Target, a four helix bundle protein from Bacteria candidate phyla: MTTSNPLPEKALRFSIHAVQVCQKMIKQREYVLSKQLLKSATSIGANIEEAKYAQSKRDFLSKMNIALKEASETQYWIKVIRASGYGSDEVWNPLATEAHELTALLVAITKTLKRKLQLENDDHC

Starting nanobody, numbered sequentially: QVQLVESGGGSVQAGGSLRLSCVASGDTDSLDAMGWFRQAPGKEREGVAALIVPAGMTYYADSVKGRFTVSLDNAKNTVYLQMNSLKPEDTALYYCAASSTYIKDPLLAGNYDYWGQGTQVTVSA

Structure prediction before any mutation:
Amino acid sequence: MTTSNPLPEKALRFSIHAVQVCQKMIKQREYVLSKQLLKSATSIGANIEEAKYAQSKRDFLSKMNIALKEASETQYWIKVIRASGYGSDEVWNPLATEAHELTALLVAITKTLKRKLQLENDDHC
Amino acid sequence: QVQLVESGGGSVQAGGSLRLSCVASGDTDSLDAMGWFRQAPGKEREGVAALIVPAGMTYYADSVKGRFTVSLDNAKNTVYLQMNSLKPEDTALYYCAASSTYIKDPLLAGNYDYWGQGTQVTVSA
């Protein structure tokens, strides 16, 4: 894993970008879908931040799994909003790309953590 | 087994910058954390900066926040400490450390399994 954009930094930038997009939706009086997107999008970074205080590798993985689920939900809301005719590709393409990148990174991290935990369990068993 | 070799120490004037490097070799895939510690004469060894692998979570002592940056280049198995705005109180022997077990407090020296020989950093007024 390179260090140029670690997971916490990518998640924070995504959260800020999602806030900006949702603020534009709110100004256009879209309050329902924008709220769903905002909640799931900012929850990615919130769960990653909580992982800084994890008490074990298993606890750390649990927080990464929750962040991954929120990233998947975020991609779903972006698809719903785009299909409903809100905004343009110029708005949604960058945000969708960032959500995909976060999801891919979280998948890779959780896969690595699961493998390490499985090896530790095999040593105990 | 993991071997750690530091480099990049030296003498600089206050306000200057140095970049320390630590090359890890051996069973580096087993590492869960890497960090930088320092020890001034007559003082106990203290944590400076650390990171958790693979997510890239970083941790900093309050005394170095905003001035020091820890990073990892996985391709080279090398952890860096970029030290900016150096002060005379940063003068110390700097050690690279690594652990193959989960560390819930990455700035505590007692949690680390592997240690380098240290590299001297001297900051003159």

All structures, and all judgments of whether a substitution strengthened, weakened or preserved binding, were computed rather than measured.

## Mutant 1: D32W+M57I

Checked in silico, D32W+M57I looked like a downgrade from the starting design, which remained the reference (the best design so far). In CDR1, D32 had formed salt bridges with target K57 and K116, whereas tryptophan lay against target K57, F60 and L113. In CDR2, I57 kept methionine's contacts with target P8 and F60 but exchanged I48 for K52. The new packing probably failed to make up for the lost charge pairing.

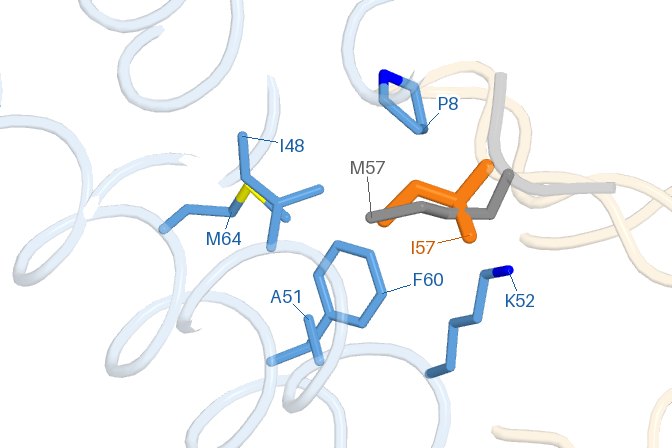
M57I among target P8, I48, K52 and F60, with the old side chain in gray, the new one in orange and target residues in blue. Dashes in these pictures mark polar contacts in a single prediction; the description keeps to bonds found in a majority of the models.

## Mutant 2: D32N+Y59T

The D32N+Y59T mutant was predicted to engage the target far less strongly than the reference. It could not be placed reliably, so its contacts were unknown. Asparagine removed the charge behind the D32 salt bridges, and threonine was probably too short to replace CDR2 Y59, which had rested on target K52 and hydrogen-bonded to its backbone.

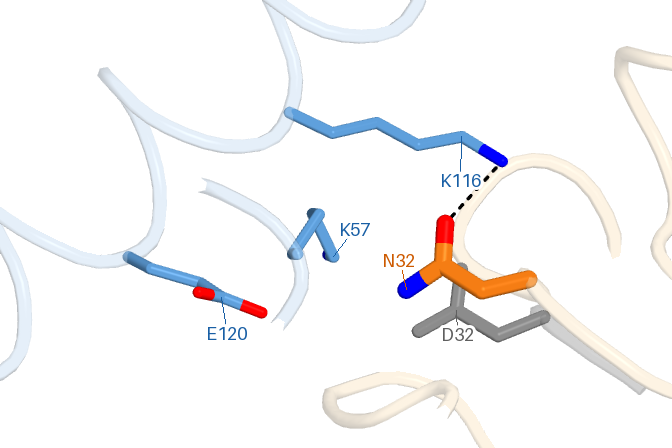
D32N beside target K57, K116 and E120.

## Mutant 3: D29Y+A55I+Y102L

With D29Y+A55I+Y102L, the binder was expected to associate far less readily than the reference, and no dependable pose emerged. Previously, CDR1 D29 had only grazed target K116, while CDR2 A55 sat against target F60 and I109. CDR3 Y102 had lain along target A54 through K57, hydrogen-bonding to the A54 backbone. A leucine side chain cannot make that bond, which may have contributed.

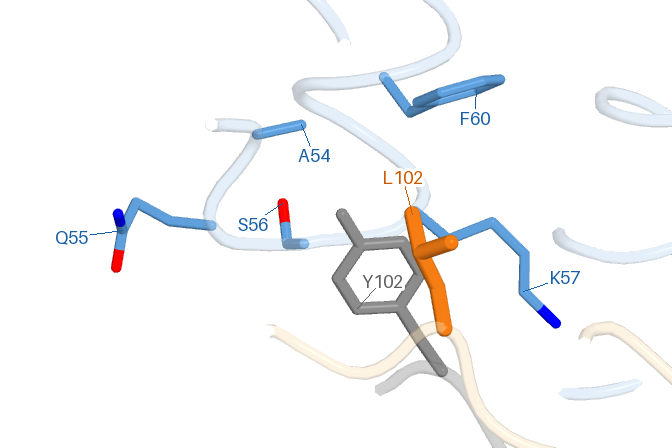
Y102L with target A54, Q55, S56, K57 and F60.

## Mutant 4: A55W+Y102T

In the modelled complex, A55W+Y102T bound less favorably than the reference, and its placement was uncertain. Tryptophan may have crowded the space that alanine occupied by target F60 and I109, or threonine may have been too small to cover the target A54–K57 stretch.

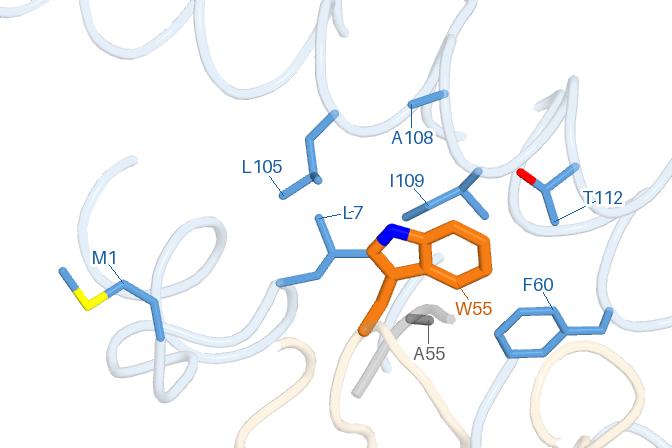
A55W near target L7, F60, I109 and T112.

## Mutant 5: D32Y+Y59D

Incorporating D32Y+Y59D was predicted to reduce affinity sharply, and the binding geometry was unresolved. Position 32 again lost the charge that complemented target K57 and K116. Aspartate at 59 could in principle pair with target K52, but it lacked the ring and reach that tyrosine had used there.

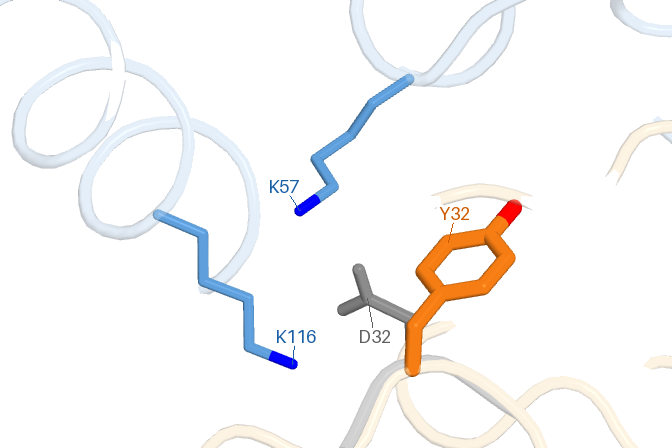
D32Y laid onto the earlier design's pose, with target K57 and K116.

## Mutant 6: A55L+M57F

On computational assessment, A55L+M57F looked like a major downgrade, with no trustworthy pose. Binder A55 and M57 had both touched target F60, with M57 also reaching target P8 and I48. Both replacements were still hydrophobic, so the likelier problem was their greater bulk or different shape.

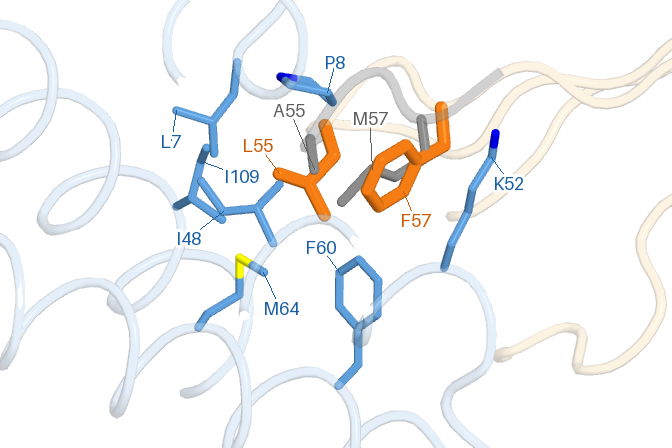
A55L+M57F among target L7, P8, I48, F60 and I109.

## Mutant 7: P54H+T58Q

The P54H+T58Q mutant was predicted to engage the target about as strongly as the reference and was not kept. In CDR2, histidine moved the contacts of position 54 from target I109 and T112 to L113 and K116. Q58 lost the backbone hydrogen bond that T58 had made to target K52, and only brushed P6, E9 and K52. Binder D29 gained a backbone hydrogen bond to target K116, and binder A55 shifted from target I109 to L7. Gains and losses may have cancelled.

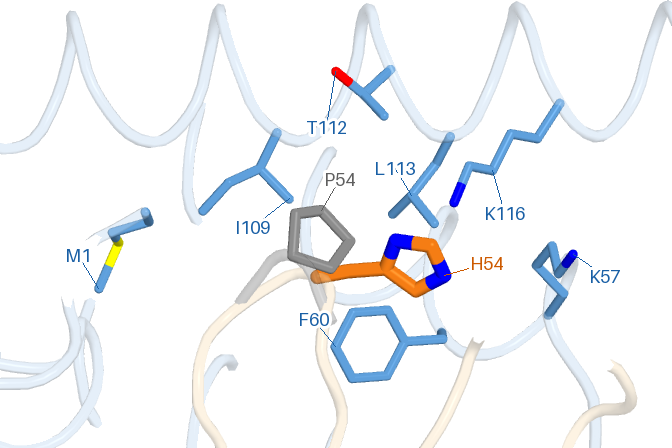
P54H with target I109, T112, L113 and K116.

## Mutant 8: D32P+Y59R

A binder carrying D32P+Y59R was expected to associate much less readily than the reference. Its orientation was too uncertain to assign contacts. Proline removed the D32 salt bridges and may have distorted CDR1, while arginine introduced a positive charge where Y59 had lain against the positive target K52.

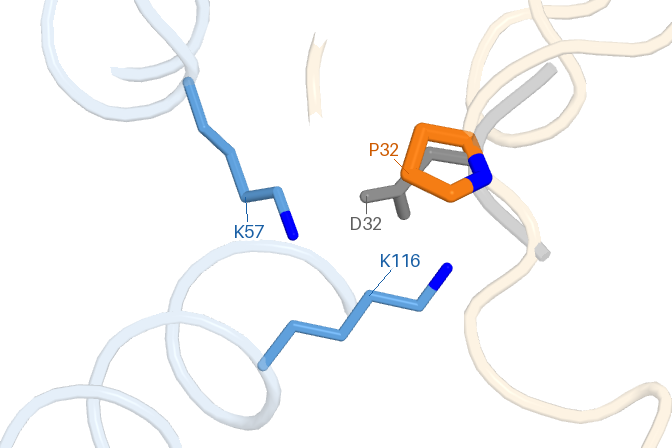
D32P laid onto the earlier design's pose, beside target K57 and K116.

## Mutant 9: I52L+P54I

In the computed complex, I52L+P54I bound more favorably than the reference and replaced it. In CDR2, I52 had made no consistent contact, whereas L52 reached target F60. Position 54 went from touching target I109 and T112 to T112 and L113, and binder A55 moved from target I109 to L7. The aliphatic side chains plausibly covered this hydrophobic helical surface better, though neither substitution was tested alone.

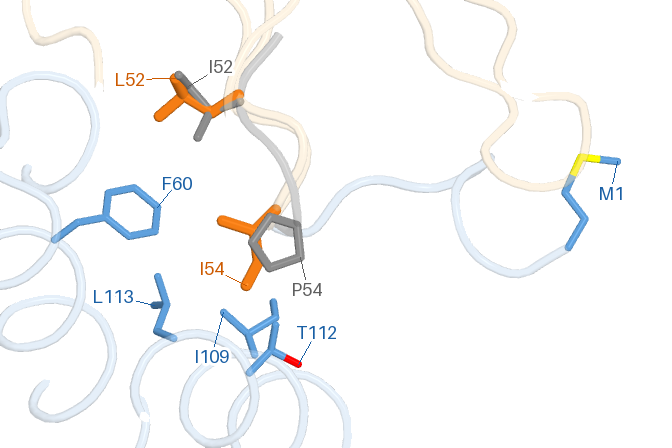
I52L+P54I with target F60, I109, T112 and L113.

## Mutant 10: I54P+T58A

Introducing I54P+T58A was predicted to lower affinity, so mutant 9 stayed the reference. The restored proline gave up target L113 for I109, and binder A55 returned from target L7 to I109. A58 lost the backbone hydrogen bond to target K52 and scarcely met that residue. Either the reverted packing or the missing bond could have been responsible.

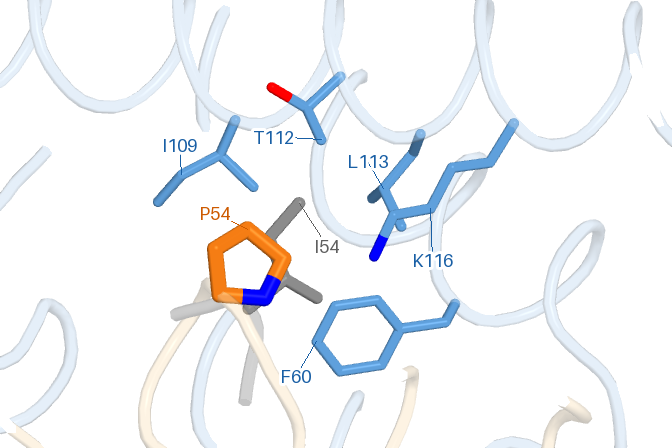
I54P near target F60, I109, T112 and L113.

## Mutant 11: D29W+K104S

Evaluated in silico, D29W+K104S looked like a wash and was not carried forward. W29 lay against target K116 and L119, where aspartate had only skimmed K116, but the added contact brought no evident benefit. In CDR3, serine touched target Q55 as K104 had, suggesting that this contact did not need lysine.

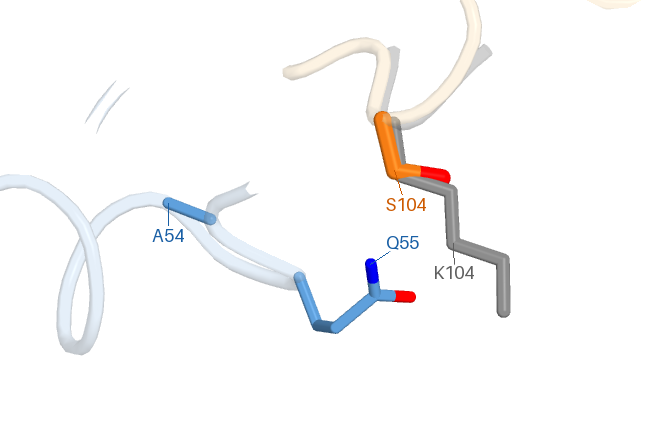
K104S beside target A54 and Q55.

## Mutant 12: Y102W+K104P

The Y102W+K104P mutant was predicted to engage the target more strongly than the reference, and both substitutions were kept. W102 preserved the hydrogen bond to the target A54 backbone and the packing against S56 and K57, while extending to F60. P104 still touched target Q55, and binder A55 lost target L7. The indole may have helped by combining a hydrogen bond donor with a larger hydrophobic face, and proline may have stiffened CDR3. Their effects were not separated.

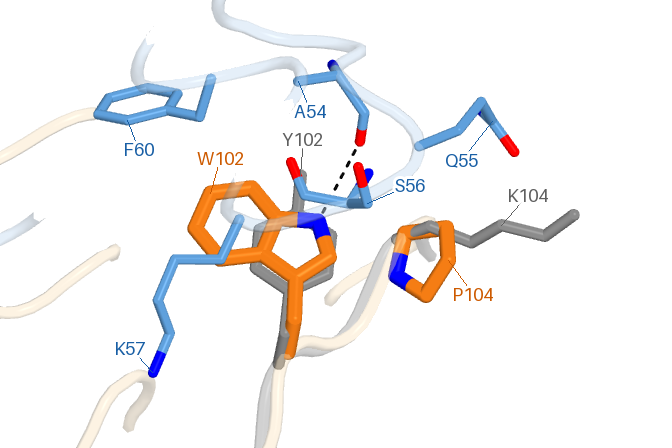
Y102W+K104P with target A54, Q55, S56, K57 and F60.

## Mutant 13: D32G+T58S+Y59Q

With D32G+T58S+Y59Q, the binder was expected to associate far less readily than the reference, now mutant 12, and it had no reliable pose. Glycine could not pair with target K57 or K116, and glutamine lacked the ring that had rested on target K52. These losses seemed likelier causes than the conservative T58S, since T58 had bonded through its backbone.

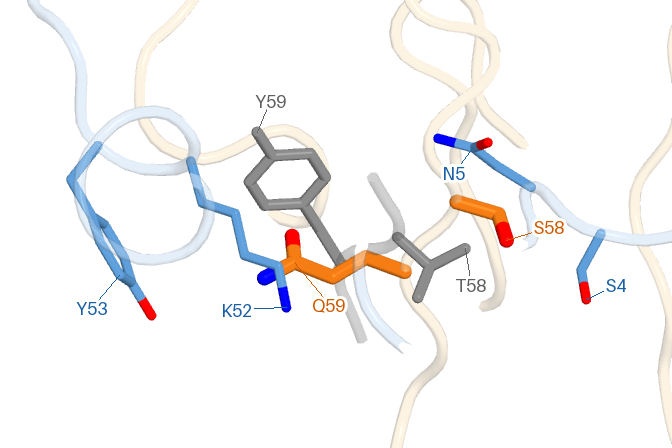
T58S+Y59Q near target S4, N5, K52 and Y53.

## Mutant 14: L31I+I54F

As modelled, L31I+I54F bound less favorably than the reference and was dropped. In CDR1, I31 lost the backbone hydrogen bond that L31 had made to target K116. I54 had contacted target I109, T112 and L113 in this reference, whereas F54 met F60, L113 and K116. Contact with target Q55 passed from binder P104 to W102. The ring may have fitted the I109/T112 surface less well than isoleucine, although L31I could also have contributed.

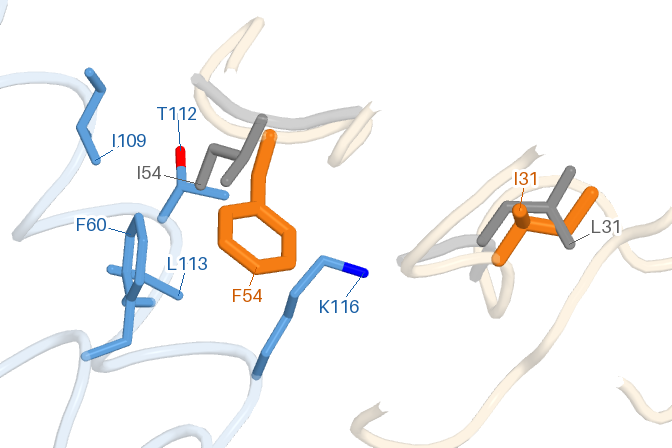
L31I+I54F among target F60, I109, T112, L113 and K116.

## Mutant 15: L52I+M57I+P106K

Incorporating L52I+M57I+P106K was predicted to boost affinity, making this the new reference. I52 retained contact with target F60, and I57 kept target P8 and F60 while trading I48 for K52. CDR3 position 106 made no steady contact before or after. Binder A55 moved from target F60 to L7, binder L31 lost its bond to target K116, and binder P104 left target Q55. These contacts did not clearly explain the gain. The presence of M57I here did suggest that D32W had been the liability in mutant 1.

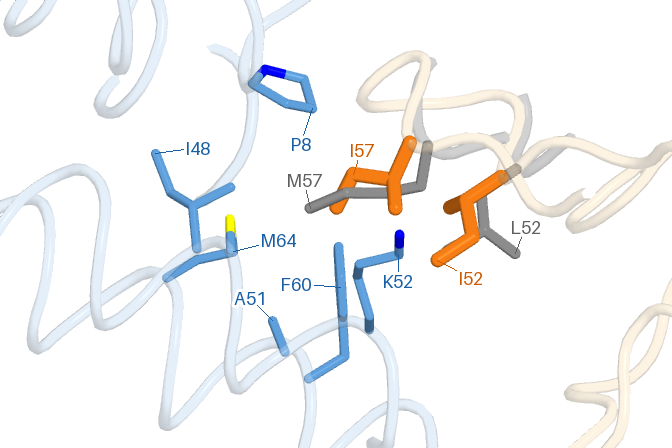
L52I+M57I with target P8, I48, K52 and F60.

## Final design

Mutant 15 was the best overall, with far better predicted binding than the start and a moderately confident interface. Its net substitutions were P54I+M57I+Y102W+K104P+P106K.

Final sequence: QVQLVESGGGSVQAGGSLRLSCVASGDTDSLDAMGWFRQAPGKEREGVAALIVIAGITYYADSVKGRFTVSLDNAKNTVYLQMNSLKPEDTALYYCAASSTWIPDKLLAGNYDYWGQGTQVTVSA

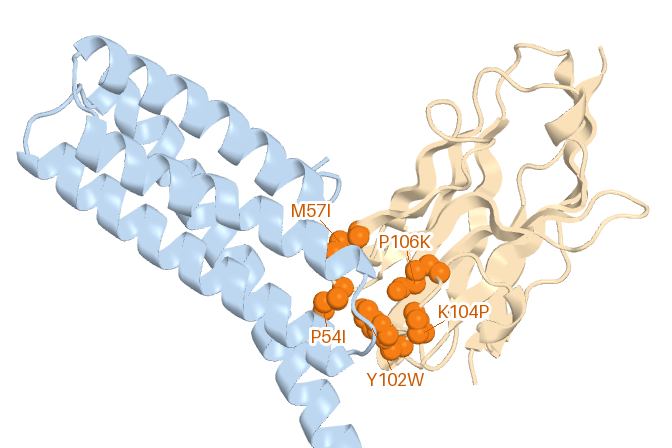
The whole final complex, with the target in pale blue, the binder in pale orange and side chains that differ from the start as orange spheres.

## What the predictions favored

The predictions favored a hydrophobic center around target F60, built from medium-sized aliphatic side chains in CDR2. Isoleucine or leucine at binder 52 met F60 itself, binder I54 covered target I109, T112 and L113, and binder I57 lay against target P8, K52 and F60. The small binder A55 made a backbone-to-backbone hydrogen bond with target L7. At binder 102, an aromatic hydrogen bond donor suited the target A54 backbone, and tryptophan also reached F60.

Around this center, the favored design engaged the target's lysines. Binder D32 paired with target K57 and K116, and the binder D29 backbone also bonded to K116. Binder Y59 and the T58 backbone held target K52.

The predictions argued against removing the acid at binder 32, replacing the aromatic residues at 59 or 102 with nonaromatic ones, enlarging A55, or putting phenylalanine at 54 or 57. Each of these changes came with other substitutions, so its individual cost remained an inference.